# Reading the interface between a minibinder and GTP pyrophosphokinase

Our target is GTP pyrophosphokinase, or possibly one domain of it. The site is mostly helical, a hydrophobic patch of leucine, isoleucine, methionine and alanine, bordered by arginines, glutamates and a few loop residues.

Here is the target: MSTLERAIAVAARAHEGQHDKGGAAYILHPLRVMLRVTTPEQRIVAVLHDVLEDSPMTLSDLAREGFALKILAAVQALSRRDDESYEAFVVRVGDDPLARVVKLADLADNSDLSRISIPSPEDIARLARYQQASAYLQALA

And here is our starting design, a 64-residue minibinder: MMTEDERLERKIRYFERFIRYVEERPRRDPGFGGADELHRLLVRLLEAIDRDDDEAIEEILAPR

Backbone model:
């Protein structure tokens, strides 16, 4: 089993039983993000990017699965801290070149209106925040 | 002769087909069991790819 296939298996277990806002299996989101990026490292990070935030798995658990330190650092960077503003989080993500690329893909998938019937005011505010984050990260290129 | 990059891209295309298949499935089959059935299908696909079983892969990804 390749490292990418191992990452997909880990993410599938971590997100088992989780649903997005539309009722679809949550694992589809990391897979779509993986398809938006190009290098093997980017794809592994994309698949794992919500595992620390959305499951009981820890960074130590991911290390035991054999993922490289570069992968672990990027996944950790993509996990927002409890006392961290969204703006501070985005700046910190931008400081990791691997996390930055994956976050741009994540924002693109989260901004896809085709999966939203009628956006609420909360949806519109969230999309504006995502657009600002994307502009910031793109300017760092 | 296929490079390591080409082998990886072939596997990526299997996951792309999987996503498309699953996202279209609720419109075609409203009785589809949702997240639990999708999870089991993904595990079956990963196992088929790991053993290089092209017939199993195509059976999993075939339209129904």
């Amino acid at each position: 089993m390749s490292t990418l296939e191992r990452a997909i298996a880990v993410a599938a277990r971590a997100h088992e039983g989780q649903h997005d806002k539309g009722g679809a299996a949550y694992i589809l989101h990391p897979l779509r993000v993986m398809l938006r990026v190009t290098t093997p490292e980017q794809r592994i990070v994309a698949v794992l990017h919500d595992v620390l935030e959305d499951s009981p798995m820890t960074l130590s658990d991911l290390a035991r699965e054999g993922f490289a330190l570069k992968i672990l650092a990027a996944v950790q960077a993509l996990s927002r801290r409890d006392d961290e503003s969204y703006e501070a989080f985005v700046v910190r993500v931008g400081d990791d070149p691997l996390a930055r690329v994956v976050k741009l893909a994540d924002l693109a998938d989260n901004s896809d209106l085709s999966r939203i019937s009628i956006p609420s005011p909360e949806d519109i505010a969230r999309l504006a925040r995502y657009q600002q984050a994307s502009a910031y990260l793109q300017a760092l290129a | 002769m296929m490079t390591e990059d080409e082998r990886l891209e072939r596997k990526i295309r299997y996951f792309e087909r999987f996503i498309r298949y699953v996202e279209e499935r609720p419109r075609r089959d409203p009785g589809f069991g949702g997240a639990d059935e999708l999870h089991r299908l993904l595990v079956r696909l990963l196992e088929a790819i790991d053993r290089d079983d092209d017939e199993a892969i195509e059976e999993i990804l075939a339209p129904r």

All the structures and outcomes are computed, so take every effect on binding as a prediction.

The binder lays two helices across the site. The first makes its contacts from positions 8 to 23, the second from the mid-thirties to position 50. Substitutions are always in the binder, and each mutant is made from the running best and compared with it.

## Charged edges and hydrophobic contacts

We begin with E23D, on the first helix, where the glutamate forms a salt bridge with target R32. The mutant ranks about level with the start, which remains the running best. Aspartate, one carbon shorter, has no lasting contact with the target, and some packing shifts elsewhere. The bridge itself seems dispensable, at least while the negative charge stays.

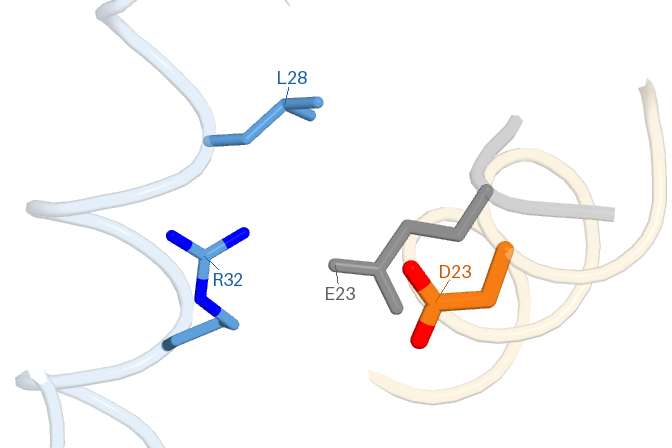
E23D near target L28 and R32, with the old side chain in gray, the new one in orange and target residues in blue. Only one of the repeated predictions is pictured each time, with dashes for its possible hydrogen bonds; only those that persist from model to model count as bonds in the text.

Next is I12A. This first-helix isoleucine rests against target M34 and R43. The mutant ranks worse, and it cannot be placed on the target with confidence. We have no new contacts to read, but alanine is probably too small to fill the space that isoleucine occupies.

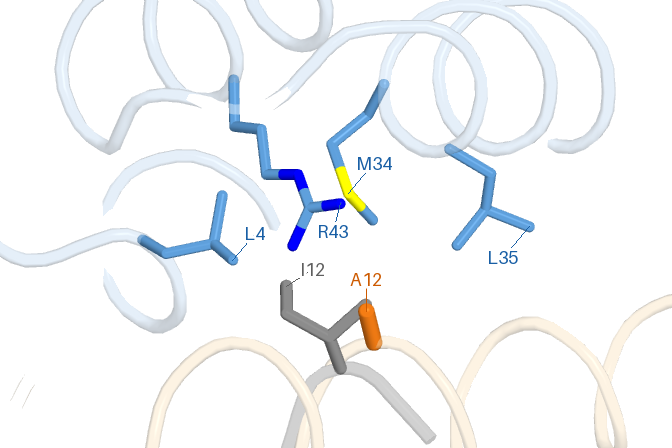
I12A with target L4, M34, L35 and R43.

E23K reverses the charge of the glutamate that pairs with target R32. This substitution is expected to hurt. The lysine finds no stable partner, although binder K11 adds packing against target E5. Since aspartate loses the same bridge without a penalty, the likelier problem is a positive charge close to an arginine.

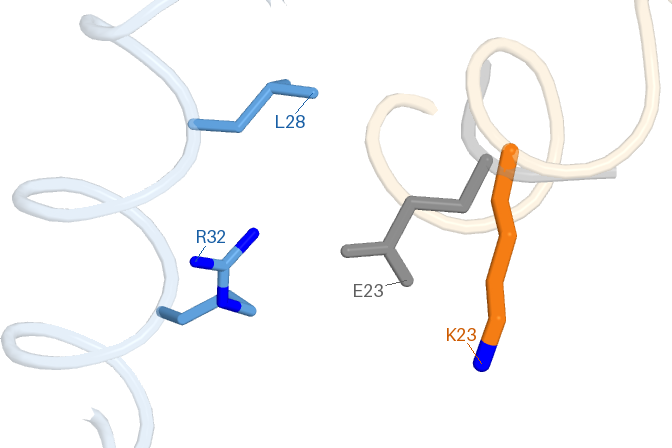
E23K beside target L28 and R32.

Now cross to the second helix for L46Q. The leucine lies against target E5, I8 and A9. The mutant scores far below the running best, with no dependable bound arrangement. Glutamine is similar in size but ends in a polar amide, which suggests that this spot needs a nonpolar surface.

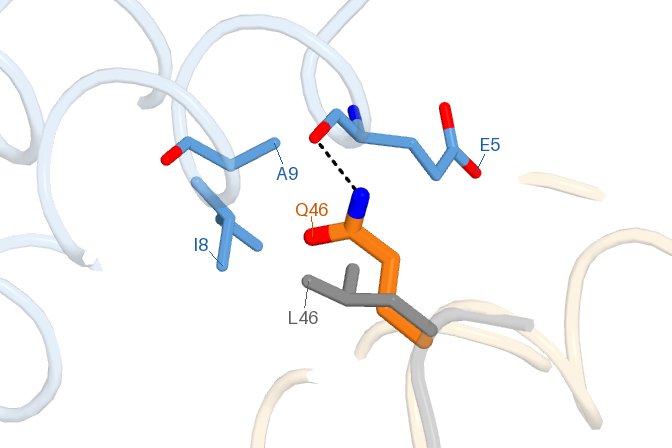
L46Q facing target E5, I8 and A9.

## Along the first helix

E9I/E16L/V22M changes three residues together. In the starting design, E9 makes a salt bridge with target R43, binder E16 touches target L35, and V22 touches target L28. The combination comes out far behind in the prediction. Its placement is uncertain, and although trading two charges for hydrocarbon may matter, we cannot assign the loss to any one substitution.

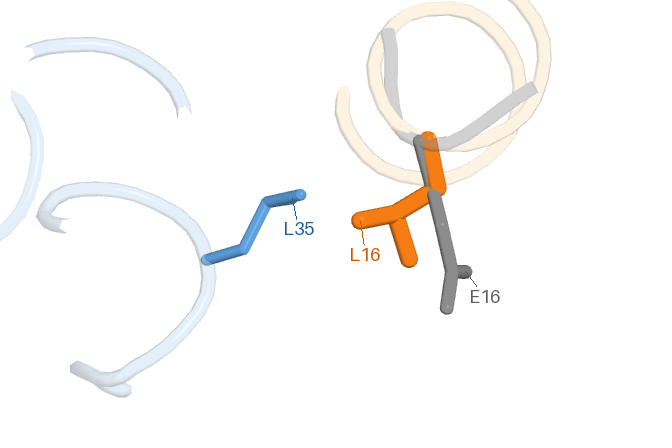
E16L and target L35, with the mutant overlaid on the earlier design's pose.

E9Y/E16Q/V22I replaces the same three residues, the partners of target R43, L35 and L28 respectively. It ranks lower than the running best, again without a reliable pose. Both triples remove the glutamate that pairs with target R43, a possible common cause that neither isolates.

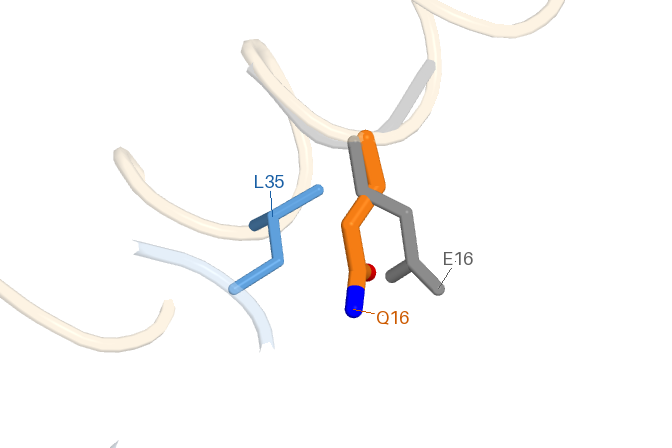
E16Q next to target L35.

With E23R, the glutamate bridging to target R32 becomes an arginine itself. The mutant scores below the running best, and how it sits on the target is unresolved. Lysine and arginine now agree, which supports the inference that positive charge is unwelcome here.

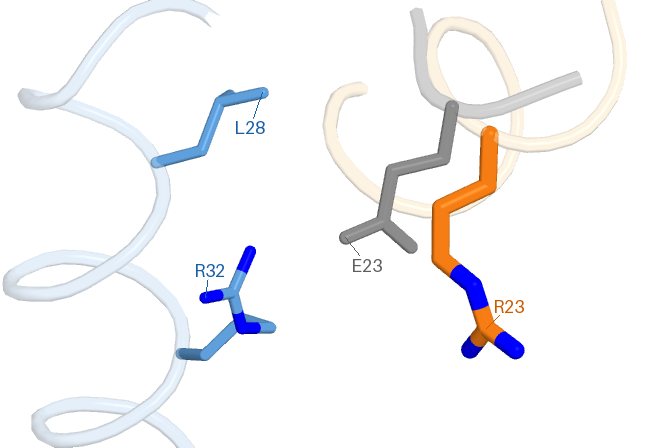
E23R alongside target L28 and R32.

Still working from the starting design, we come to L8Y. The leucine, early in the first helix, touches target P40. This mutant ranks far higher and becomes the running best. Tyrosine keeps that contact, extends to target L4 and R43, and hydrogen-bonds to the arginine, while binder I12 loses touch with target M34. The likely advantage is a broad ring tipped with a hydroxyl, suited to a corner where nonpolar and charged residues meet. We carry Y8 forward.

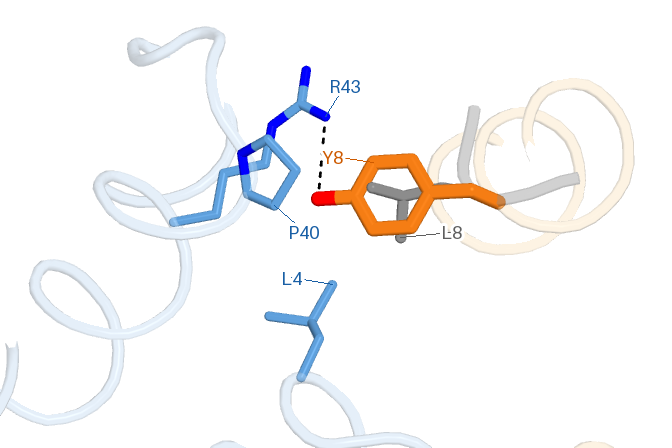
L8Y among target L4, P40 and R43.

## The central patch and the neighboring loop

F15L takes us to the middle of the first helix, where phenylalanine sits against target I8 and M34. The mutant ranks far worse than the running best. Leucine still touches both residues; elsewhere, binder H39 gains target R13 and binder L38 loses target L28. Those contacts hardly explain so large a drop. Perhaps the flat ring fills this space in a way that a smaller, branched side chain cannot.

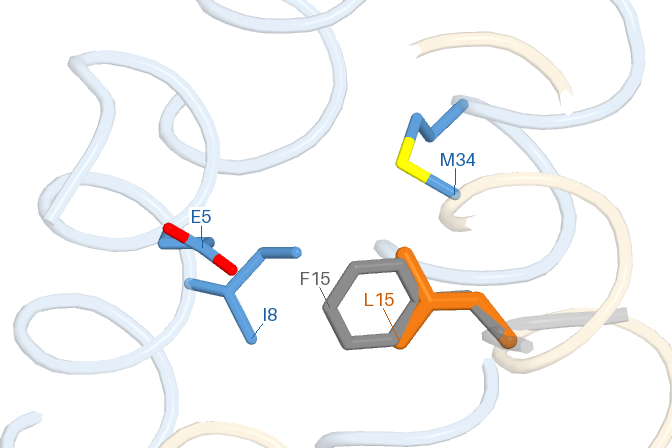
F15L with target E5, I8 and M34.

F15L/A35P/H39V combines that substitution with two in the second helix, where A35 touches target A25, and H39 touches target A12 and E16. The prediction puts it far behind. L15 keeps the ring's partners, the proline shifts to target G17 and H19, and the valine retains only target A12. Binder L46 and D50 also lose their packing against target A9 and M1, respectively. F15L alone could account for the drop, so we learn little about the other two.

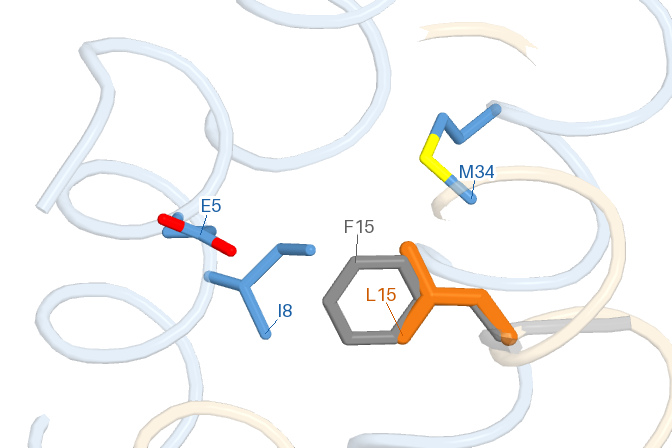
F15L within the triple mutant, near target E5, I8 and M34.

Now consider E16Q/I19V/D36R. Binder E16 leans on target L35, I19 meets target L31, R32 and L35, and D36, on the second helix, has no regular partner. This mutant ranks better, and all three substitutions enter the running best. Glutamine keeps target L35, valine keeps both leucines but gives up target R32, and the new arginine makes no lasting contact. Two hydrogen bonds appear elsewhere, between the binder's A35 backbone and target H19, and between binder H39 and the target's A12 backbone. Subtle reseating or the reduced negative charge might contribute, but the credit belongs to the group.

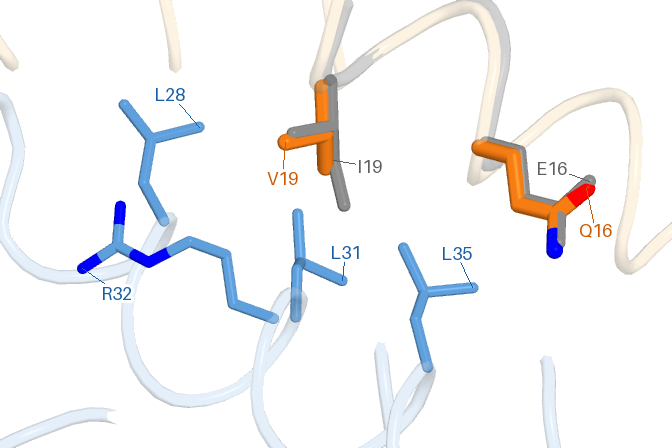
I19V and E16Q with target L28, L31, R32 and L35.

## Around the rim

D50H sits at the far end of the second helix's contact surface. The aspartate touches target M1 and hydrogen-bonds to its backbone. The ranking is essentially unchanged, so the running best keeps D50. Histidine preserves the touch without the hydrogen bond, suggesting that this bond to the end of the target chain adds little.

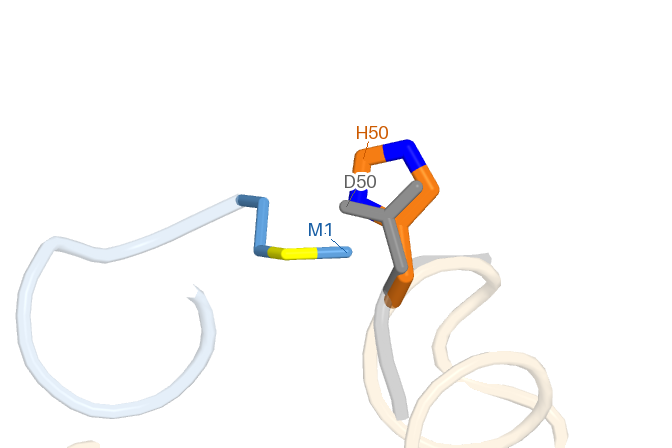
D50H beside target M1.

Next we have V22M on its own, replacing the valine that contacts target L28. It comes out ahead in the prediction and is carried forward as the running best. Methionine meets the same leucine, and binder V19 now reaches it too, while binder A35 loses its contact with target G17 and its hydrogen bond to target H19. A longer, flexible side chain plausibly fits around the leucine better. Notice that V22M also belongs to a triple that falls far behind on the starting design: a group's result need not hold for each member.

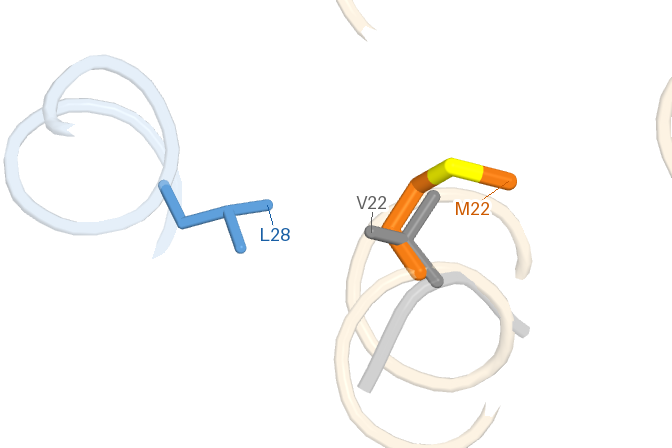
V22M next to target L28.

I12D puts an acid in place of the isoleucine, which at this stage rests against target R43. The mutant ranks lower. Aspartate does form a salt bridge with that arginine. Meanwhile, binder Y8 loses target L4 and gains a hydrogen bond to the target's T38 backbone, and binder D50 ends up near the like charge of target E5. Taken with I12A, this suggests that position 12 needs hydrophobic bulk, which a new charge pair does not replace.

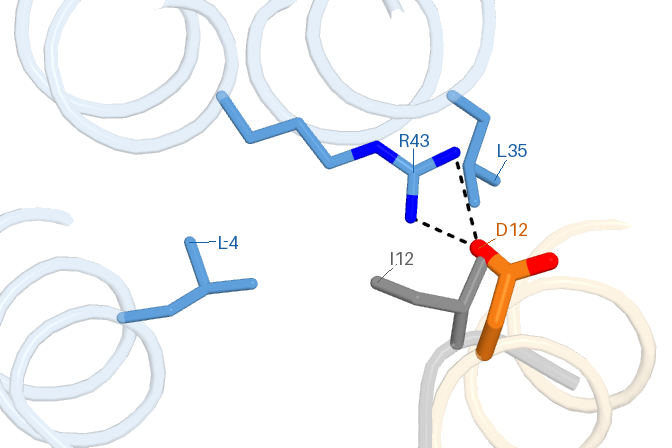
I12D with target L4, L35 and R43.

## Across both helices

In F15N/E23Y/A35T, the residues replaced are the ring against target I8 and M34, the glutamate paired with target R32, and the alanine against target H19 and A25. The mutant scores far below the running best and has no trustworthy placement. A small polar asparagine in the hydrophobic center is a reasonable suspect, though the three effects cannot be separated.

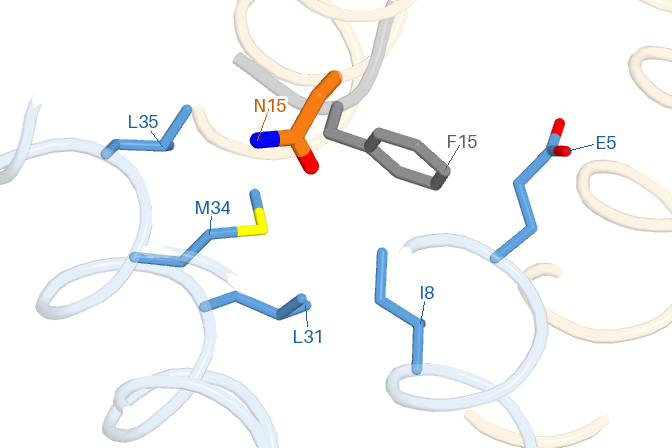
F15N overlaid on the earlier design's pose, with target E5, I8, L31, M34 and L35.

F15L/A35P/H39V now appears on the current running best. Here F15 contacts target I8 and M34, A35 contacts target H19 and A25, and H39 touches target A12 and E16 while hydrogen-bonding to the former's backbone. The combination is expected to hurt. Leucine keeps both partners, proline adds target G17, and valine only touches target A12. Elsewhere, binder K11 hydrogen-bonds to target S2 and L42 reaches target L31, while binder D50 loses its packing against target M1 and approaches the negative target E5. The added contacts apparently cannot offset what is lost, which may again be mainly the phenylalanine ring.

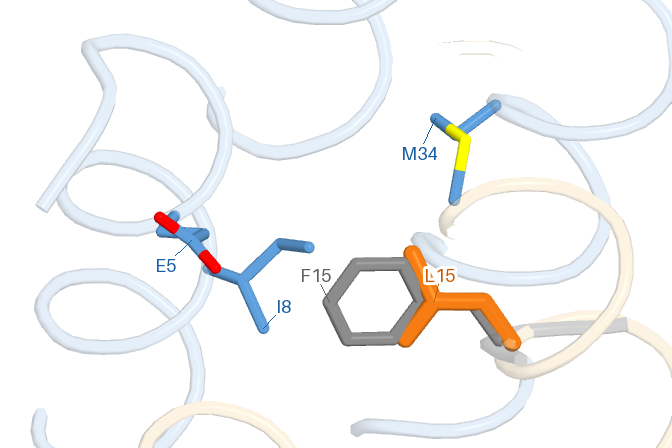
The F15L substitution of this triple, with target E5, I8 and M34.

A35P alone changes the alanine lying against target loop residues H19 and A25. It ranks about even, and the running best stays as it is. Proline touches the same pair, while binder H39 loses its hydrogen bond to the target's A12 backbone. Proline is often tolerated near the start of a helix, which may explain this. The result points toward F15L, and possibly H39V, as the trouble in the triple.

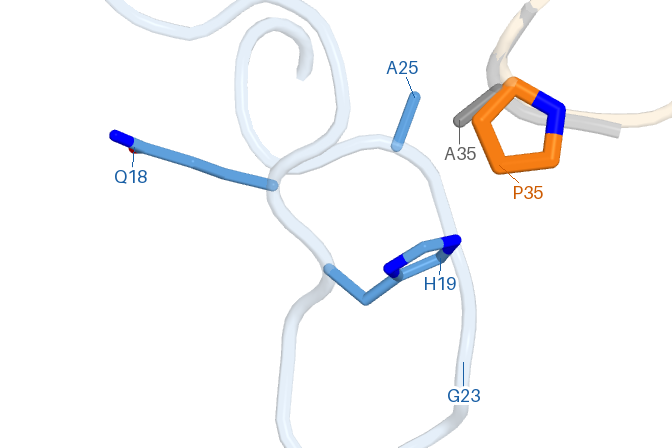
A35P near target Q18, H19, G23 and A25.

## The interface as a whole

The overall best design carries L8Y/E16Q/I19V/V22M/D36R. It ranks far better than the start, and its interface is predicted with confidence.

Its sequence is: MMTEDERYERKIRYFQRFVRYMEERPRRDPGFGGARELHRLLVRLLEAIDRDDDEAIEEILAPR

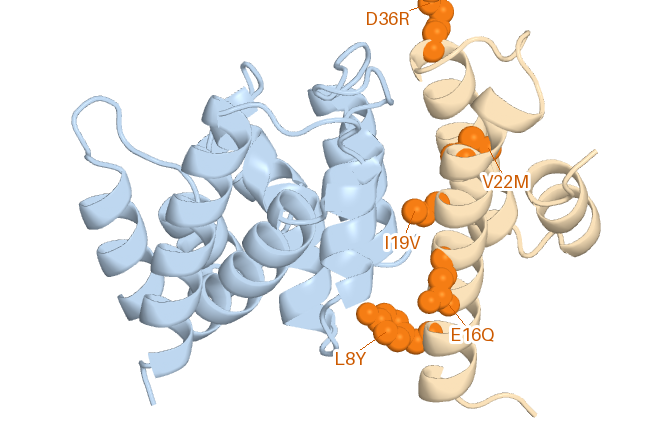
The final complex, with the target in pale blue, the binder in pale orange and the side chains that differ from the start as orange spheres.

So what does this target want? On the binder's first helix, the predictions favor tyrosine at 8, packing and hydrogen-bonding beside target R43, and phenylalanine at 15, over target I8 and M34. They favor hydrophobic bulk at 12 and methionine at 22, against target L28. Binder Q16, V19 and R36 are supported only as a set.

On the second helix, they favor keeping leucine at 46, against target E5, I8 and A9. Binder F18, L38 and L42 complete the modeled hydrophobic face, with K11 pairing with target E5 and H39 meeting target A12, though none of these is varied alone. There is some latitude at the edges, where aspartate at 23, proline at 35 and histidine at 50 each make little difference.

The predictions argue against positive charge at 23, a small or acidic residue at 12, a polar amide at 46, and giving up the ring at 15. At this site, they seem to reward well-fitted nonpolar surface more consistently than an extra salt bridge or hydrogen bond.